# Side-chain preferences of a nanobody against an ArsR family regulator

A glutamate near the end of a helix, offering both a charge and a surface to pack against, marks the site examined here. The target is an ArsR family transcriptional regulator from the Terrabacteria group, possibly a single domain of it, and the binder is a 123-residue nanobody. All structures and effects below come from computational prediction, and none was confirmed by experiment.

Target sequence: MDTTTFSALSEPTRLRIVELLLDGSLTVGDIADRLHIRQPQASKHLRTLLESGLVEVQAAANRRHYKLRPEPLQAMDAWLDDYRKMWEGRYDKLDDYLQQLKEREHQQNDNLGGMSSGEQNDV

Starting nanobody: QVQLVESGGGLAKPGGSLRLSCVATGTVKNVVAVGWYRQAPGKDRELVAEIAGPSNTNYADSVKGRFTISRDDAKNAVYLQMSDLKSEDTAVYYCNIRTYYEIPDGYDTYDYWGQGTRVTVSS

The predicted pose of the binder on its target:
Amino acid sequence: MDTTTFSALSEPTRLRIVELLLDGSLTVGDIADRLHIRQPQASKHLRTLLESGLVEVQAAANRRHYKLRPEPLQAMDAWLDDYRKMWEGRYDKLDDYLQQLKEREHQQNDNLGGMSSGEQNDV
Amino acid sequence: QVQLVESGGGLAKPGGSLRLSCVATGTVKNVVAVGWYRQAPGKDRELVAEIAGPSNTNYADSVKGRFTISRDDAKNAVYLQMSDLKSEDTAVYYCNIRTYYEIPDGYDTYDYWGQGTRVTVSS
Repeated sequence: MDTTTFSALSEPTRLRIVELLLDGSLTVGDIADRLHIRQPQASKHLRTLLESGLVEVQAAANRRHYKLRPEPLQAMDAWLDDYRKMWEGRYDKLDDYLQQLKEREHQQNDNLGGMSSGEQNDV
Repeated sequence: QVQLVESGGGLAKPGGSLRLSCVATGTVKNVVAVGWYRQAPGKDRELVAEIAGPSNTNYADSVKGRFTISRDDAKNAVYLQMSDLKSEDTAVYYCNIRTYYEIPDGYDTYDYWGQGTRVTVSS
């Protein structure tokens, strides 16, 4: 797990920038305007995002656009998915135990009534 | 003056291994990514593997699980360990270091490229 992604996103303005970029690339001026911050402030945050690998420069005609790289966020998603799978494994074990209890109750009920029945699951 | 010098290419059999090395001569500042690209005859240059930011790795789907990128900052070196080589891996492999520099409206990037090292995988 790369803590650089978490560190870069822990600053509220950089998190907002990343959220703006989910829909496409923007110039530094666009980012500054949408966040109501000065362009030097937006530029400083973009430098940090570039250095972290979260953002890359997209070549465009007259202006440089910035876009998200998906790979750091995909790595974060995969890391969280490992936690979810670990937690799901605990529920699967509980479900197995509960199913075993249900089967034992079914078996016990069949034994109590089985002298008169030739069919297990007859309605 | 920065120059990237690749080595380690050559002829390999299918299923074999090669280790590519790339050493930068001189000081490279403001690095945002290091990586390996390849170009097969008649095809465009494509990304093989990269490290963006400090440690975010990205691999082409065709090489995942077979190739490993690493770096050694003390030696100004980038490596590509290639395992389970296939004929489709035949190409010229290029080292890349991407840097950023300030422009009036934000940042732009500049790519340093090596001369290439040929990898041929044939039975």

Numbering is sequential along each chain and follows no antibody scheme. Target residues are labelled as such, and all others belong to the nanobody. Each mutant was built on and compared with the current lead, initially the starting design.

## 1. Positions 32, 56 and 58

With p.Val32Tyr + p.Asn56Tyr + p.Asn58His, the modelled interface deteriorated. In CDR1, Tyr32 rested on target Leu50 as the valine had. In CDR2, Tyr56 made new contacts with target Asp2, Glu71 and Ala75 but gave up the hydrogen bond to target Arg69, while His58 lost the one to target Glu71. The added aromatic surface may not have compensated for these polar bonds.

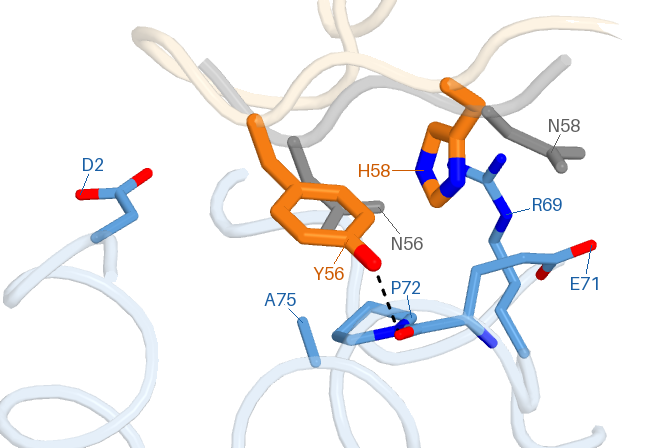
Substitutions p.Asn56Tyr + p.Asn58His near target Asp2, Arg69, Glu71 and Pro72, with old side chains gray, new ones orange and target residues blue. These views use one predicted model apiece and draw its polar contacts as dashes; the description keeps to bonds found in a majority of the models.

## 2. Positions 55, 56 and 108

The combination p.Ser55Arg + p.Asn56Leu + p.Asp108Asn was predicted to be deleterious. Arg55 turned a hydrogen bond with target Asp2 into a salt bridge and also bonded to target Thr3 and Thr4. However, Leu56 lost the bond to target Arg69, and in CDR3 the uncharged Asn108 reduced a salt bridge with target Arg64 to a hydrogen bond. Either loss could have outweighed the gain.

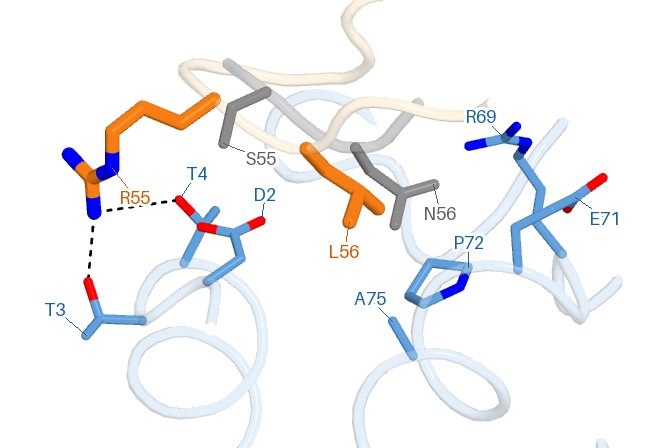
Substitutions p.Ser55Arg + p.Asn56Leu near target Asp2, Thr3, Thr4 and Arg69.

## 3. Position 54

On its own, p.Pro54Leu was predicted to be roughly neutral. The proline had touched target Thr4 and Ser52. Leucine kept only the first contact but, having the amide hydrogen that proline lacks, formed a backbone hydrogen bond to target Asp2. The exchange appeared even, and the starting design remained the current lead.

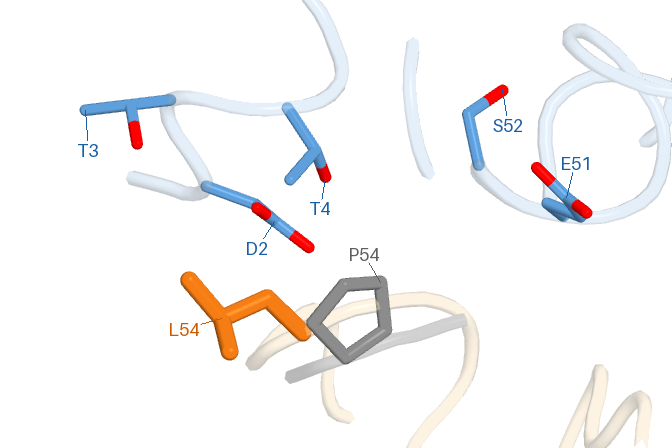
Substitution p.Pro54Leu near target Asp2, Thr4, Glu51 and Ser52.

## 4. Positions 50, 54 and 105

Mutant p.Glu50Asp + p.Pro54Val + p.Asp105Leu came out behind in the prediction. Asp50 preserved the salt bridge with target Arg69 and escaped the nearby like charge of target Glu71. Val54 gained a backbone bond to target Asp2 but no longer packed against target Thr4 or Ser52, and Leu105 forfeited a hydrogen bond to target Gln39. Both hydrophobic replacements thus found little to rest on, a plausible cost.

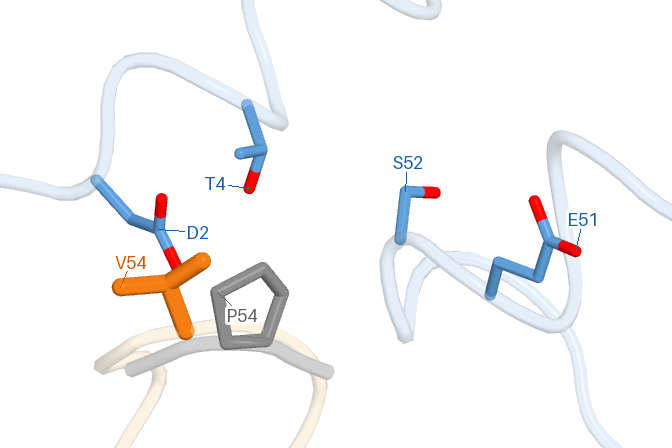
Substitution p.Pro54Val near target Asp2, Thr4 and Ser52.

## 5. Position 52

The single substitution p.Ala52Phe was expected to help, and the mutant became the current lead. The CDR2 alanine had hardly reached the target, whereas the phenyl ring lay against target Gly53, Arg69, Glu71 and Pro72. A glycine leaves room for a flat ring, and an arginine can lie alongside one, so the gain probably came from filling vacant space.

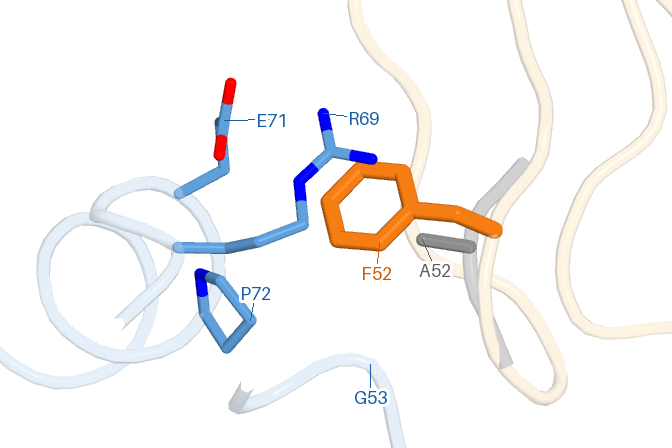
Substitution p.Ala52Phe near target Gly53, Arg69, Glu71 and Pro72.

## 6. Positions 54, 55 and 107

Predicted binding was stronger with p.Pro54Leu + p.Ser55Gly + p.Tyr107Asp, and all three were carried forward. In CDR3, Asp107 gave up the tyrosine's packing on target Ser43 and Leu50 but formed a salt bridge with target Arg47, keeping the backbone bond to target Tyr66.

Gly55 lost the serine's bond to target Asp2, while Gly53 and Leu54 both formed main-chain hydrogen bonds with target Glu51. Phe52 exchanged target Glu71 and Pro72 for target Ser52. Since Leu54 alone had been neutral earlier, the benefit may have arisen from the new charge pair, from a loop made more pliable by glycine, or from both.

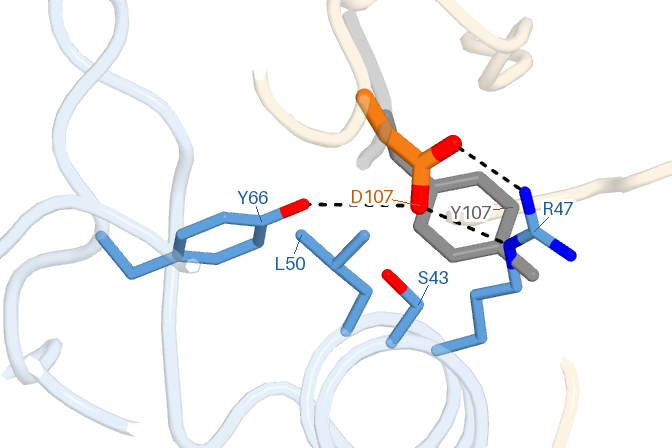
Substitution p.Tyr107Asp near target Ser43, Arg47, Leu50 and Tyr66.

## 7. Positions 28, 32 and 53

With p.Val28Ile + p.Val32Ile + p.Gly53Val, the modelled interface improved, giving a new current lead. Position 28 in CDR1 had no persistent target contact before or after, and Ile32 stayed against target Leu50. Val53 retained the main-chain bond with target Glu51 and added packing on that residue, while Asn56 gained a hydrogen bond to target Thr5. A closer CDR2 fit was a reasonable explanation, although no substitution was tested separately.

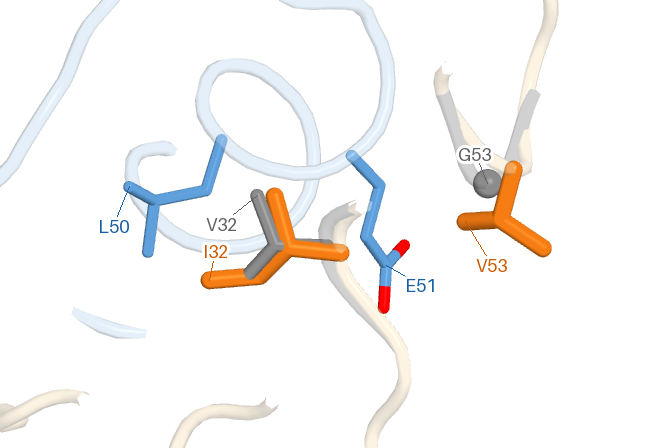
Substitutions p.Val32Ile + p.Gly53Val near target Leu50 and Glu51.

## 8. Positions 100, 107 and 109

The CDR3 combination p.Tyr100Phe + p.Asp107Pro + p.Thr109Asp was expected to hurt. Phe100 still lay against target Arg47 and Glu51 but lacked the hydroxyl that had bonded to the glutamate. Pro107 packed more widely, reaching target Ser43, Leu46, Leu50 and Tyr66, at the price of the salt bridge with target Arg47. Asp109 placed a charge against hydrophobic target Val57. Each change plausibly worsened the chemical match.

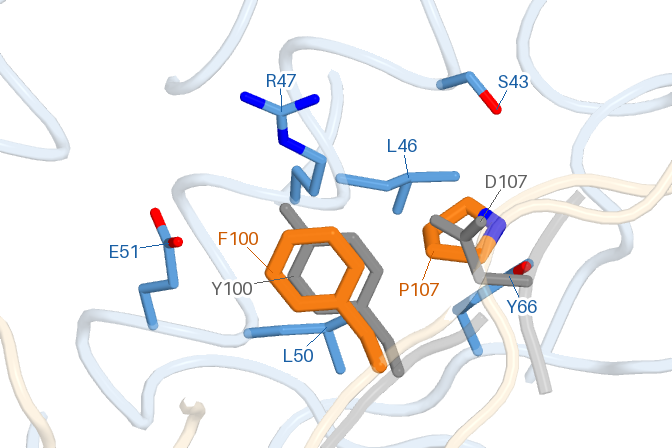
Substitutions p.Tyr100Phe + p.Asp107Pro near target Arg47, Leu50, Glu51 and Tyr66.

## 9. Positions 32, 106 and 109

Predicted binding was weaker for p.Ile32Val + p.Gly106Ala + p.Thr109Leu. Val32 and Leu109 kept their respective partners, target Leu50 and Val57, and Ala106, like the glycine, only grazed the target. The losses lay elsewhere: Glu50 parted from target Arg69, Leu54 from target Ser52, and Ile103 from target Arg64. This suggested a shift in the fit, which the local contacts did not explain.

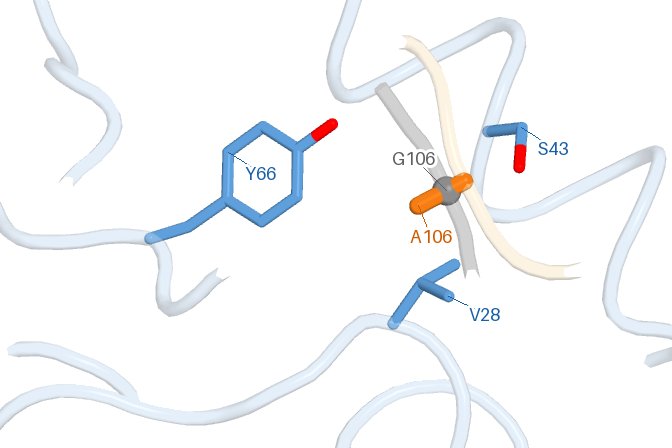
Substitution p.Gly106Ala near target Val28, Ser43 and Tyr66.

## 10. Positions 54, 106 and 108

Mutant p.Leu54Tyr + p.Gly106Ile + p.Asp108Ile came out far behind in the prediction. It could not be placed reliably on the target, so its contacts were unknown. Tyrosine may have been too bulky where leucine had fitted against target Glu51 and Ser52, and Ile106 may have constrained CDR3. Ile108 could not have reproduced the salt bridge with target Arg64.

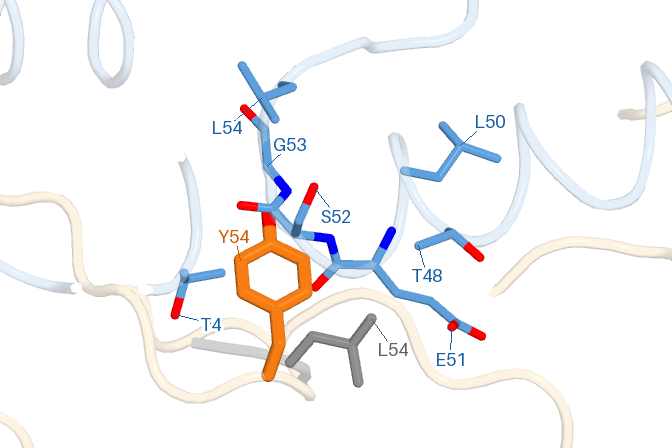
Substitution p.Leu54Tyr, laid onto the current lead's pose, near target Thr4, Thr48, Glu51 and Ser52.

## 11. Positions 52, 53 and 54

The combination p.Phe52Gln + p.Val53Arg + p.Leu54Phe was predicted to be strongly deleterious. Again, no trustworthy binding arrangement emerged. The substitutions removed the ring beside target Gly53 and Arg69 and enlarged both residues whose main chain had bonded to target Glu51. Although arginine could in principle pair with that glutamate, this closely fitted segment apparently could not absorb all three changes.

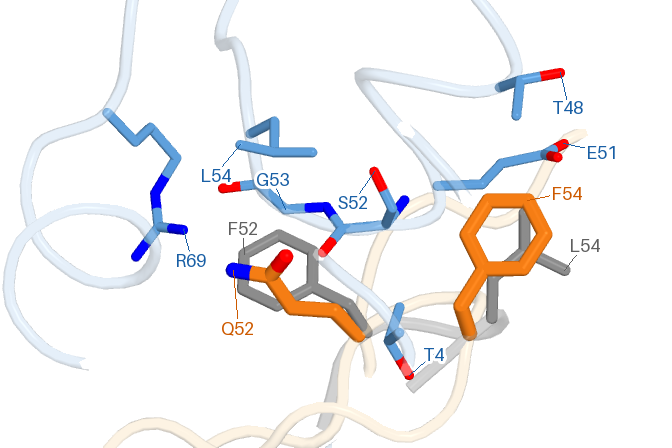
Substitutions p.Phe52Gln + p.Leu54Phe, laid onto the current lead's pose, near target Glu51, Ser52, Gly53 and Arg69.

## 12. Positions 52, 54 and 102

With p.Phe52Tyr + p.Leu54Phe + p.Glu102Thr, the modelled interface deteriorated sharply. Tyr52 added a hydrogen bond to target Arg69, and Phe54 kept the leucine's contacts while reaching target Thr48. In CDR3, Thr102 bonded to target Arg47, which Glu102 had only brushed. Tyr100 did lose its bond to target Glu51, but the contacts poorly explained so large a decline.

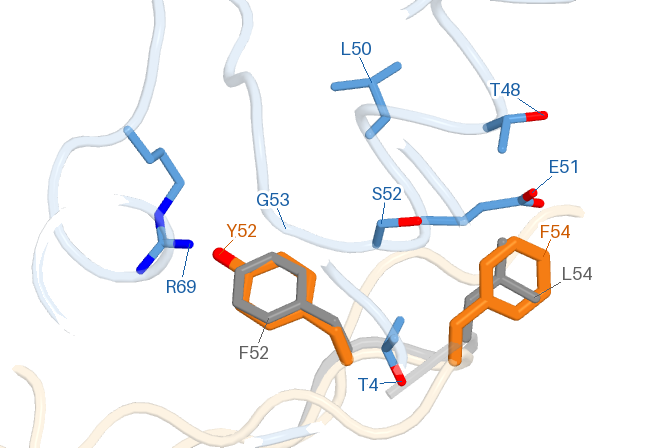
Substitutions p.Phe52Tyr + p.Leu54Phe near target Thr48, Glu51, Ser52 and Arg69.

## 13. Positions 52, 54 and 104

Predicted binding was much weaker with p.Phe52Tyr + p.Leu54Val + p.Pro104Val. Tyr52 again bonded to target Arg69, but both main-chain bonds with target Glu51 disappeared, as did the backbone bond from position 54 to target Thr4. In CDR3, Val104 lost the proline's backbone bond to target Gln39. These losses offered a likely explanation, although Tyr52, shared with the previous mutant, was also suspect.

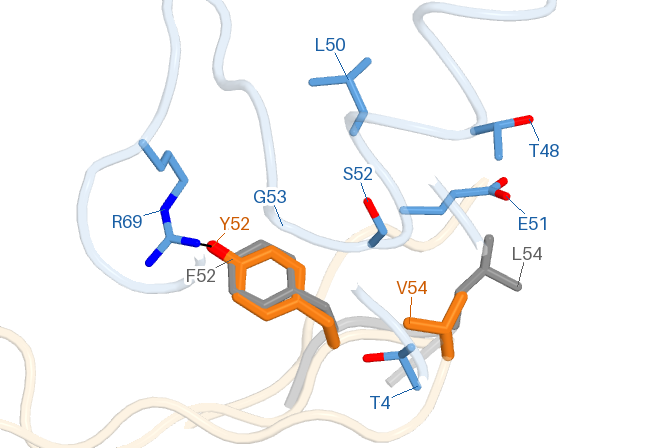
Substitutions p.Phe52Tyr + p.Leu54Val near target Thr4, Glu51, Ser52 and Arg69.

## 14. Positions 58, 100 and 109

Mutant p.Asn58Arg + p.Tyr100Phe + p.Thr109Asn was expected to hurt considerably. Arg58 replaced a marginal contact with a positive charge pressed against target Arg69, probably a repulsive pairing. Phe100 lost both the hydrogen bond and the packing with target Glu51, and Asn109 largely withdrew from target Val57.

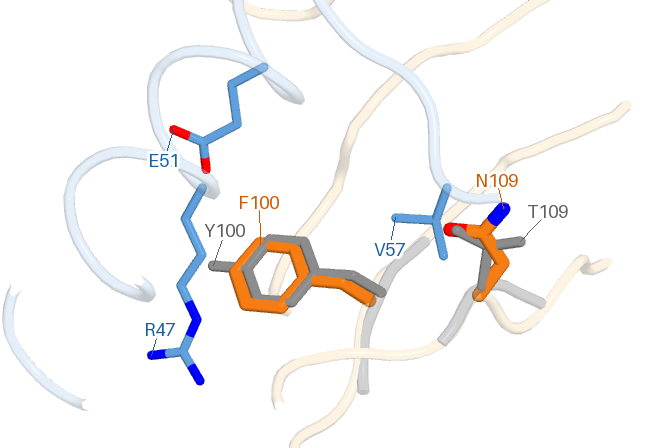
Substitutions p.Tyr100Phe + p.Thr109Asn near target Arg47, Glu51 and Val57.

## 15. Positions 32, 100 and 108

The prediction placed p.Ile32Phe + p.Tyr100Asn + p.Asp108Arg far behind. Phe32 extended from target Leu50 to Glu51. Asn100 found a backbone bond to target Arg47 and touched target Leu50, but lost the tyrosine's packing and its bond to target Glu51. Arg108 made no lasting contact, consistent with repulsion from its former partner, target Arg64. The salt bridge between Glu50 and target Arg69 also broke.

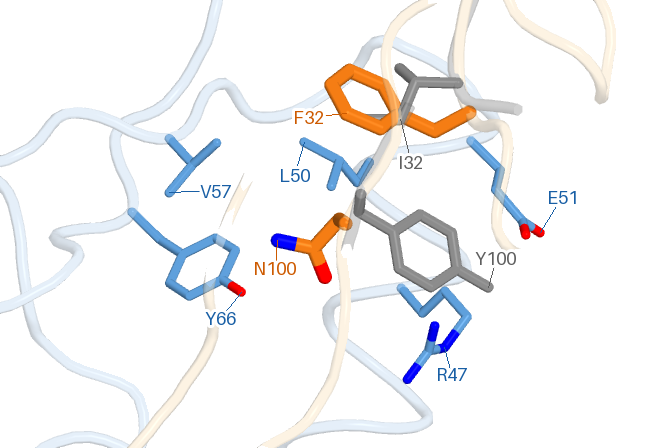
Substitutions p.Ile32Phe + p.Tyr100Asn near target Arg47, Leu50 and Glu51.

## Requirements of the site

Mutant 7 was the best design overall, with a confidently modelled interface and much stronger predicted binding than the start. It carried p.Val28Ile + p.Val32Ile + p.Ala52Phe + p.Gly53Val + p.Pro54Leu + p.Ser55Gly + p.Tyr107Asp.

Final nanobody: QVQLVESGGGLAKPGGSLRLSCVATGTIKNVIAVGWYRQAPGKDRELVAEIFVLGNTNYADSVKGRFTISRDDAKNAVYLQMSDLKSEDTAVYYCNIRTYYEIPDGDDTYDYWGQGTRVTVSS

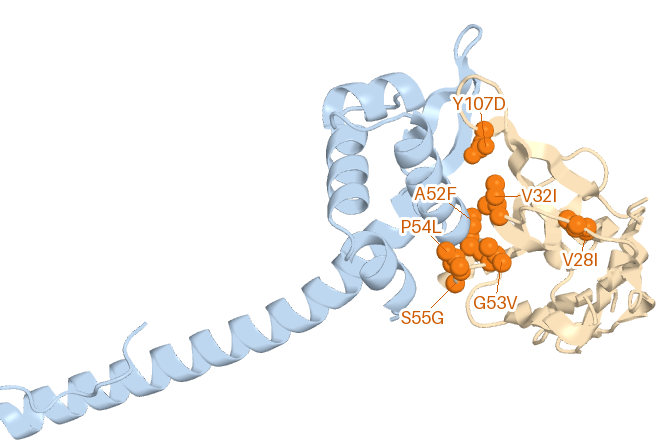
The final complex, with the target pale blue, the nanobody pale orange and side chains differing from the start as orange spheres.

The predictions favored a snug, hydrophobic CDR2 against target Glu51, Ser52 and Gly53. Phe52 was the only benefit isolated by a single substitution. Beside it, the favored design had medium-sized aliphatic residues at 53 and 54, bonded through their main chain to target Glu51, followed by Gly55 and a hydrogen-bonding Asn56. Tyr100 supplied both a ring and a hydroxyl to the same glutamate, while Ile32 and Thr109 covered target Leu50 and Val57.

Around this patch, the predictions favored acidic side chains facing the target's arginines: Glu50 with target Arg69, Asp105 with target Arg63, Asp107 with target Arg47 and Asp108 with target Arg64.

On the evidence of combined substitutions only, they disfavored tyrosine at 52, aromatic residues or valine at 54, removal of the Tyr100 hydroxyl, loss of the negative charge at 108, and positive charges placed beside the target's arginines.